Student: What surface does this nanobody cover on its target, the ribosomal protein S18-alanine N-acetyltransferase from an unclassified Shewanella? Here are the sequences.

Target: MTRQLTGLSLSDISAMASIAQQLDYPLSETSLQGCFGALYRVSGIRVVDELVGFCICQQIIDEVTLLDICVAPAYQGQGIGCQLLQDSQQAAKQANAVVIMLEVKASNLGAQRLYQKFGFEQTGKRPNYYQTPQGREDAILMDWRID

Starting nanobody: EVQLVESGGGLVQPGGSLRLSCAASGRSFSKYIMAWFRQAPGQEREFVAGITIRRGSTLYADSVRGRFTNSRDNSKNTLYLQMNSLRAEDTAVYYCAAYDPFSYGPFEDPKLYAYWGQGTLVTVSS

Backbone model:
């Protein structure tokens, strides 16, 4: 499977929203329009011309927030999330960041293990932060400190 | 669920100084990017200064860079704005505000800030 990692633009918003909808993740096109300002880095992976995963980061001065990594369900389990995360880490280093901060659902143990594998450490939690169909769920806060 | 209260506003002559404080109550003050905005009569709120979470790095609007200093003390849940070399154009109501770093949209957009103080008036006049 030939994969191409690229920067994304406003023309990719519909594809990004479609991936989020497939995941039952409430990320609207309106929210995505706000992610292409000067402080954002938005990257994606394509198979041929099909967008199959994306990552959204915001950098304010020297601190990065990783807002989303999303991979289309049909392409999960194939290392796409790892590649997007590694790209985000490299971009943060190149942009002189000192930390990447992220949050993840407490129940999402797979993502937490992925982040730990790539050097993220838990720094706290936000109780009852996420709205889910089963009620509210904690967010686990994790940092990757860049030496 | 952060409650913010500004203080330190007042009347000052051009070239003078004021120090604004923003006292925060509630939890998680240290998890927000903190900022100052200002609003002159008939104007939109404009970004003045922001300060980051982990390193406390600061960003300033061009109009105030070199004259204003933003700082935070997480042990006291307090944000400060030291304003020097004040000009008539600095006359405004000053607001402190808290930005959730996991928000979508431009950091300088006041509509994206989750919590606001009630404001403190600064008047620069001879």
């Amino acid at each position: 499977m030939t994969r191409q990692l690229t920067g994304l633009s406003l023309s990719d918003i519909s594809a990004m929203a479609s991936i989020a909808q497939q995941l039952d993740y409430p990320l609207s096109e309106t929210s995505l329009q706000g992610c292409f300002g000067a402080l954002y880095r938005v990257s994606g992976i394509r198979v041929v011309d099909e967008l199959v995963g994306f990552c959204i980061c915001q950098q304010i001065i020297d601190e990065v927030t990783l807002l989303d990594i999303c991979v289309a369900p049909a392409y999960q389990g194939q290392g796409i999330g790892c590649q997007l995360l590694q790209d985000s880490q490299q971009a943060a280093k190149q942009a002189n960041a000192v930390v990447i901060m992220l949050e993840v659902k407490a129940s999402n143990l797979g993502a937490q293990r992925l982040y730990q594998k790539f050097g993220f450490e838990q720094t706290g939690k936000r109780p009852n932060y996420y709205q889910t169909p089963q009620g509210r769920e904690d967010a686990i806060l994790m940092d990757w400190r860049i030496d | 669920e952060v409650q913010l209260v500004e203080s330190g506003g007042g009347l000052v002559q051009p070239g003078g100084s004021l120090r604004l404080s923003c006292a925060a109550s509630g939890r998680s003050f240290s998890k927000y990017i903190m900022a100052w905005f200002r609003q002159a009569p008939g104007q939109e709120r404009e970004f003045v200064a922001g300060i980051t979470i982990r390193r406390g790095s600061t960003l300033y609007a061009d109009s105030v860079r070199g004259r204003f200093t933003n700082s935070r003390d997480n042990s006291k849940n307090t944000l400060y704005l030291q304003m020097n070399s004040l000009r008539a154009e600095d006359t405004a109501v000053y607001y402190c505000a808290a930005y959730d770093p996991f928000s979508y949209g431009p950091f300088e957009d006041p509509k994206l800030y989750a919590y606001w103080g009630q404001g403190t008036l600064v008047t620069v006049s001879s």

Tutor: It covers several strands and nearby loops, where hydrophobic target residues such as I60, L67 and M101 lie among charged ones such as E63, D68 and R126. Every structure and binding effect here is computed rather than measured. Numbering runs sequentially along each chain, with no antibody scheme. Each variant is compared with the reference, the best design so far.

Student: The binder's L59, in CDR2, rests against target I61. What does L59->S do?

Tutor: Predicted affinity holds about level, so the reference stays. Serine still meets I61, and binder I33 now reaches target I60. Leucine's bulk seems dispensable here.

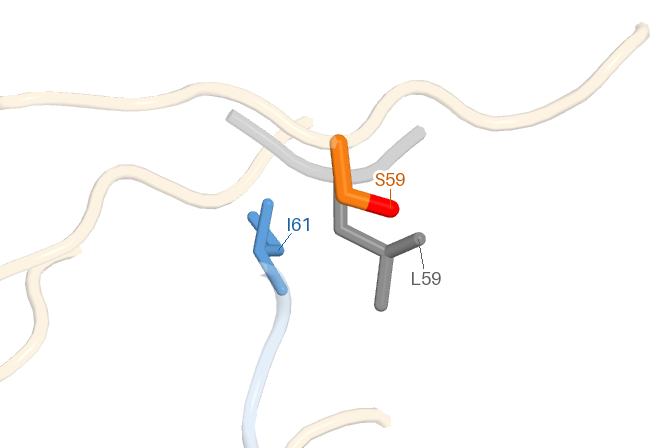
L59->S beside target I61, with the old side chain gray, the new one orange and target residues blue. These views use one predicted model apiece and draw its polar contacts as dashes; a bond that most other predictions lack is treated as absent in the text.

Student: In CDR3, D100 forms a salt bridge with target R126, and P101's backbone hydrogen-bonds to target T65. What about D100->E with P101->G?

Tutor: The variant ranks far worse, and no reliable bound arrangement emerges. Trading rigid proline for glycine may loosen the loop, but the two changes can't be separated.

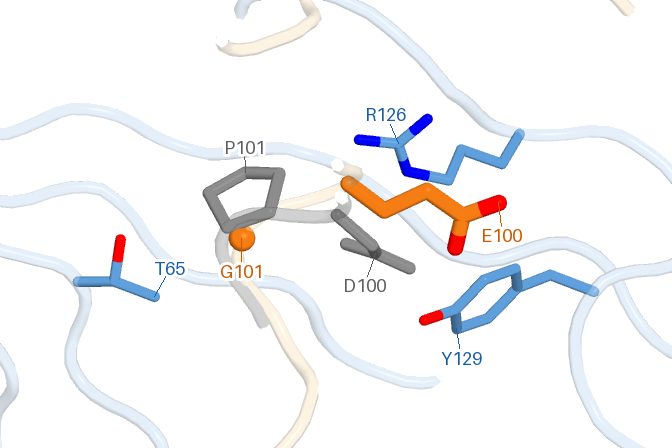
D100->E and P101->G with target T65, R126 and Y129.

Student: In CDR1, S28 has no lasting contact, while K31 touches target L141 and hydrogen-bonds to the backbone of target K125. And S28->T with K31->E?

Tutor: The pair is predicted to boost binding and becomes the reference. T28 stays uninvolved, while E31 makes a salt bridge and a backbone hydrogen bond with target R126. Binder P101 loses its bond to T65. An acid plausibly suits this basic patch better than lysine, though neither change is tested alone.

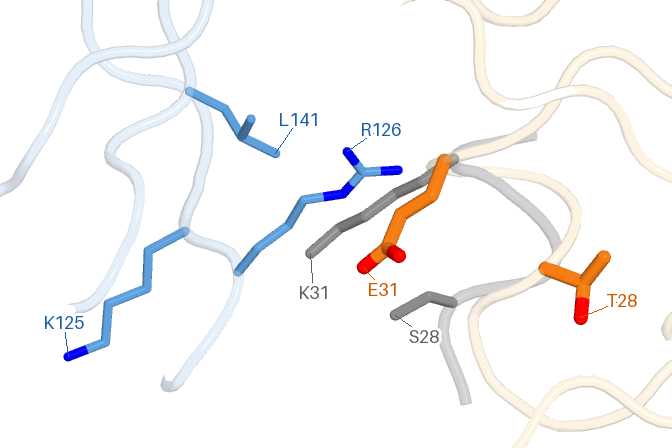
S28->T and K31->E with target K125, R126 and L141.

Student: Next door, Y32 only grazes target R126. Does Y32->F matter?

Tutor: It ranks about the same and isn't kept. Phenylalanine grazes R126 too, suggesting that the hydroxyl adds little. A backbone bond between binder G105 and target G34 disappears.

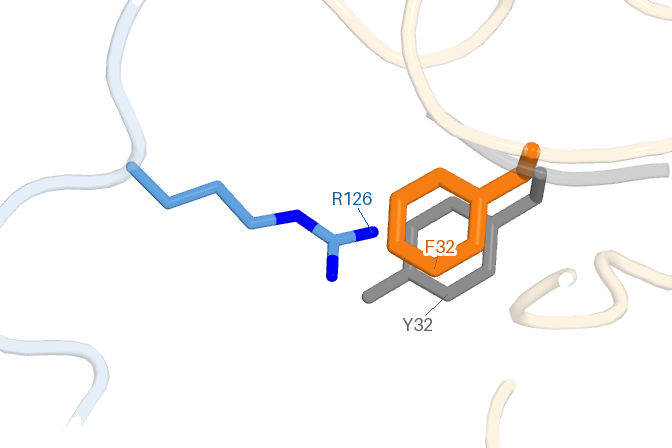
Y32->F beside target R126.

Student: F102, in CDR3, nestles among target T65, L67, M101, L102 and E103. How does F102->I fare?

Tutor: Predicted affinity falls sharply. Isoleucine merely brushes L67, E103 and Y129, and binder D100 ends up near the like-charged target E103. A short, branched side chain probably can't fill the space the ring occupies.

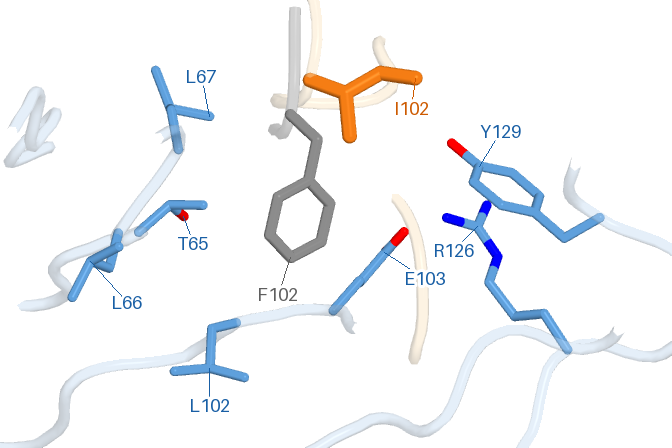
F102->I amid target T65, L67, L102, E103 and their neighbors.

Student: In CDR2, R55 touches target V98 and bonds through its backbone to E63, while S57 touches target I61 and hydrogen-bonds to D62. What of R55->W with S57->G?

Tutor: The predicted effect is negative. Tryptophan keeps arginine's contacts and also leans on E63, but glycine loses the D62 bond and most of the I61 contact. That loss, or removing a positive charge near acidic residues, could be responsible.

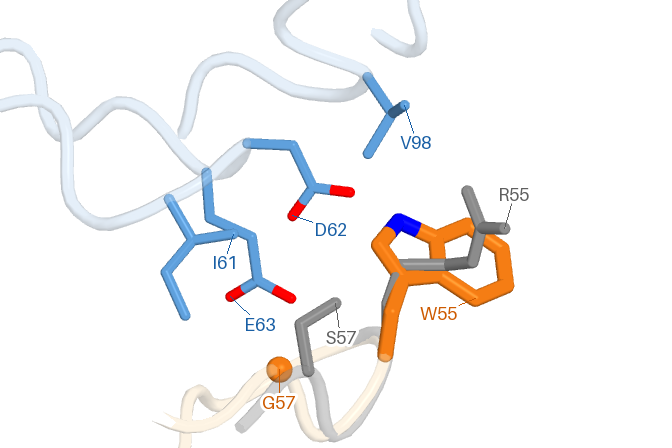
R55->W and S57->G with target I61, D62, E63 and V98.

Student: CDR3's Y104 lies against target L27, S31, C35 and L67 and hydrogen-bonds to D68. What happens with Y104->K?

Tutor: Predicted binding hardly moves, and the reference stands. Lysine forms a salt bridge with D68 and retains L27, C35 and L67, while binder E31 and G105 each lose a backbone bond. The gains and losses may cancel.

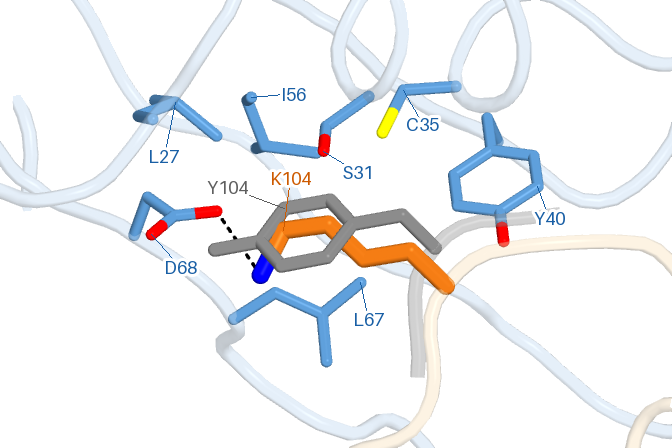
Y104->K amid target L27, S31, C35, L67 and D68.

Student: Y99, also in CDR3, hydrogen-bonds to target Q58, and D100 pairs with target R126. Suppose we take Y99->R with D100->E?

Tutor: That ranks lower. R99 finds no stable partner. E100 still pairs with R126, but binder E31 loses its hold on that arginine. Perhaps the longer acid displaces E31, or the added arginine disturbs the loop.

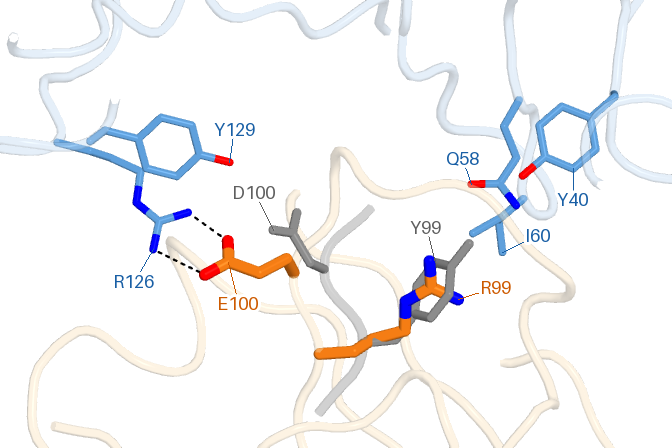
Y99->R and D100->E with target Q58, I60 and R126.

Student: Return to L59, against target I61, and Y104, bonded to target D68 beside L67. How about L59->F with Y104->R?

Tutor: Predicted affinity rises, making this the reference. F59 spans target I60 and I61, and R104 makes a salt bridge with D68 while still touching L27, C35 and L67. Binder P101 regains its bond to T65. Lysine made the same bridge without benefit, so wider hydrophobic coverage or arginine's particular shape may matter; neither is isolated.

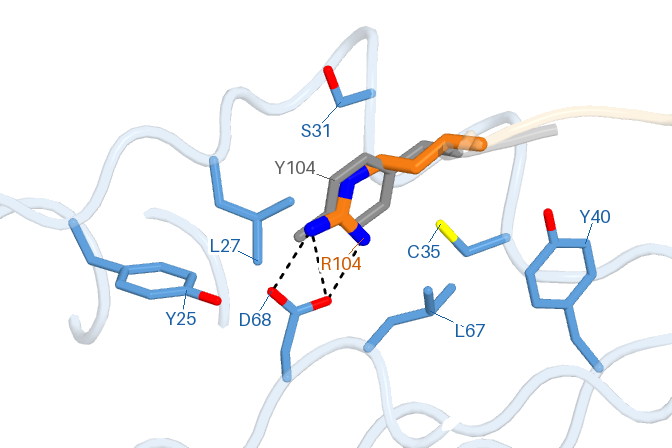
Y104->R amid target L27, C35, L67 and D68.

Student: In CDR2, T52 touches target I61 and E63 and hydrogen-bonds to the latter. I53 touches target M101, with its backbone bonded to E63. What about T52->I with I53->W?

Tutor: The predicted effect is strongly negative, with no dependable placement on the target. Isoleucine lacks threonine's hydroxyl and tryptophan adds considerable bulk, so either might upset the loop's fit around E63.

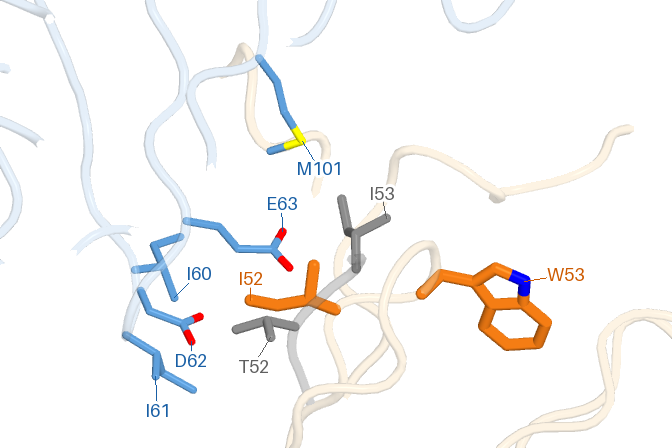
T52->I and I53->W with target I61, E63 and M101.

Student: And T52->P alone, at that threonine touching target I61 and bonded to E63?

Tutor: It ranks far lower. Proline still touches E63 but loses the hydrogen bond and I61, although binder G56 gains a backbone bond to E63. Threonine's hydroxyl seems important, and proline may also distort the backbone.

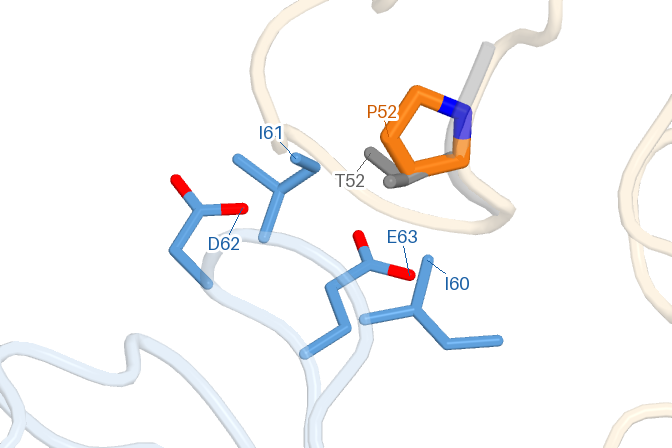
T52->P with target I60, I61, D62 and E63.

Student: I53 sits against target M101, and Y99 now only skims target Q58 and I60. What comes of I53->R with Y99->F?

Tutor: Together they are predicted to diminish binding greatly. R53 keeps its contacts and adds a salt bridge with E63, and F99 settles on I60. However, binder F102 loses target L67, and R104 loses target L27. The new contacts may come at the expense of CDR3's seating.

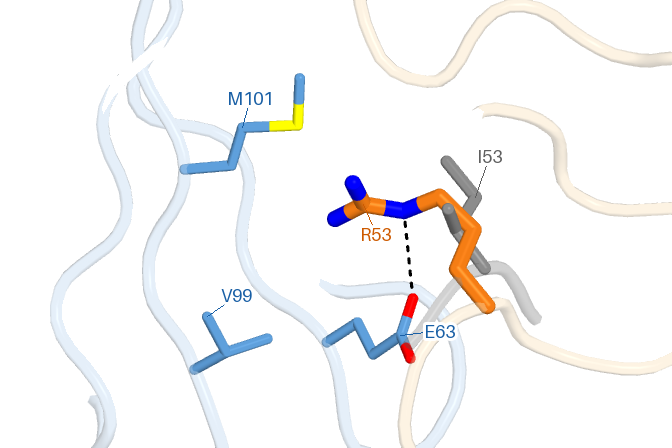
I53->R with target E63, V99 and M101.

Student: With Y99 skimming target Q58 and I60, and D100 paired with target R126, what do Y99->E and D100->A do?

Tutor: Predicted affinity drops steeply. Neither new residue holds a contact, and binder P101's bond to T65 goes too. Losing the salt bridge may contribute, and an acid one position earlier doesn't replace it.

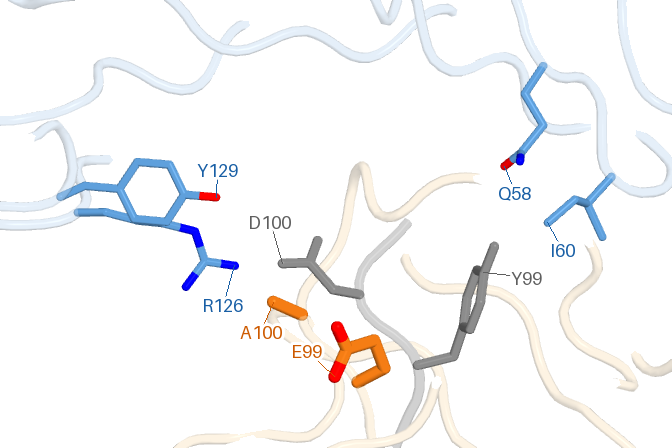
Y99->E and D100->A with target Q58, I60, R126 and Y129.

Student: Back to F102, enclosed by target T65, L67, M101, L102 and E103. What about F102->N?

Tutor: The variant ranks worse. Asparagine hydrogen-bonds to target Y129 but gives up the ring's contacts, and binder D100 loses its salt bridge. A polar bond apparently can't make up for filling that space.

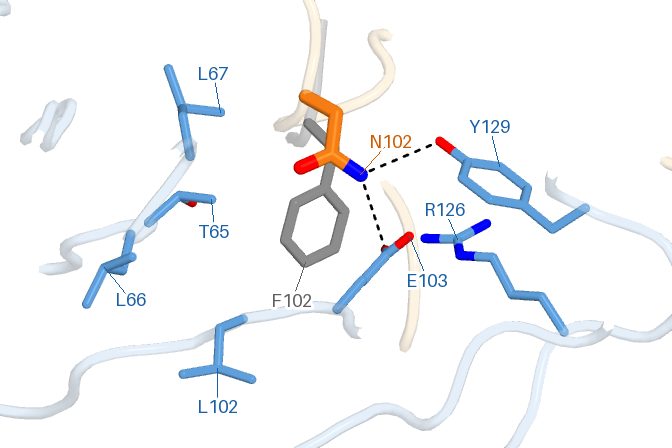
F102->N amid target T65, L67, E103, Y129 and their neighbors.

Student: And D100->Y with F102->L, replacing both the partner of target R126 and that enclosed ring?

Tutor: This is predicted to diminish binding. Y100 has no consistent contact, and L102 of the binder reaches only target L67 and E103. Incomplete filling fits the other results at this position, though the missing salt bridge could also count.

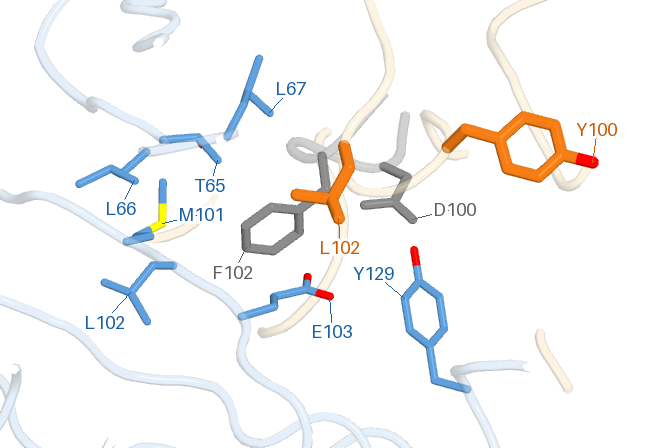
D100->Y and F102->L with target T65, L67, M101 and E103.

Student: What does Y99->L do alone, given tyrosine's faint contact with target Q58 and I60?

Tutor: It ranks higher and becomes the reference. Leucine has no persistent target contact, while binder R55 loses target D62 and R104 loses target L27. The contacts don't explain the gain.

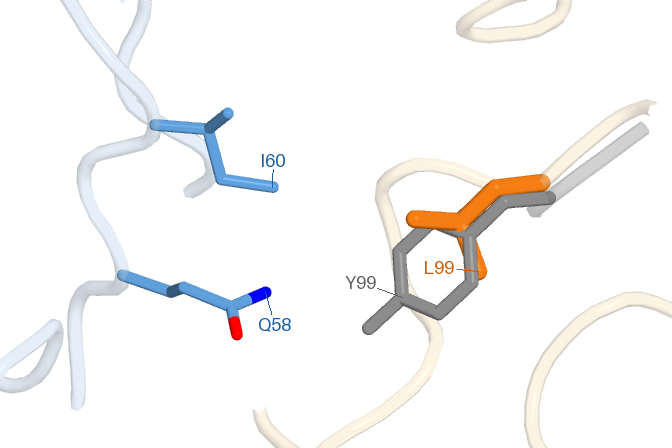
Y99->L near target Q58 and I60.

Student: Which design is best overall?

Tutor: This last one, carrying S28->T, K31->E, L59->F, Y99->L and Y104->R. It ranks far better than the start, and its interface is predicted with confidence.

Final nanobody: EVQLVESGGGLVQPGGSLRLSCAASGRTFSEYIMAWFRQAPGQEREFVAGITIRRGSTFYADSVRGRFTNSRDNSKNTLYLQMNSLRAEDTAVYYCAALDPFSRGPFEDPKLYAYWGQGTLVTVSS

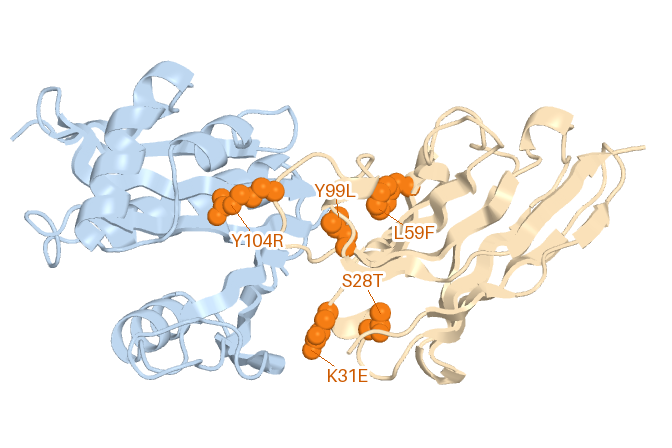
The final complex, with the target pale blue, the binder pale orange and side chains that differ from the start as orange spheres.

Student: So what does this target want from a binder?

Tutor: The predictions favor an aromatic ring at binder position 102, filling the space by target T65, L67 and M101. They favor threonine at 52 and a CDR2 backbone from 53 to 55 that hydrogen-bonds to target E63, with binder R54 paired to target D143 and S57 bonded to target D62.

With less certainty, since these come from paired changes, they favor acids at binder positions 31 and 100 near target R126, phenylalanine at 59 over target I60 and I61, and arginine at 104 facing target D68. Leucine is preferred to tyrosine at 99.

They argue against smaller side chains at 102 and proline at 52 and, more tentatively, against bulky replacements at 53, glycine at 57 or 101, and charge at 99. A new salt bridge alone is no promise of better predicted binding.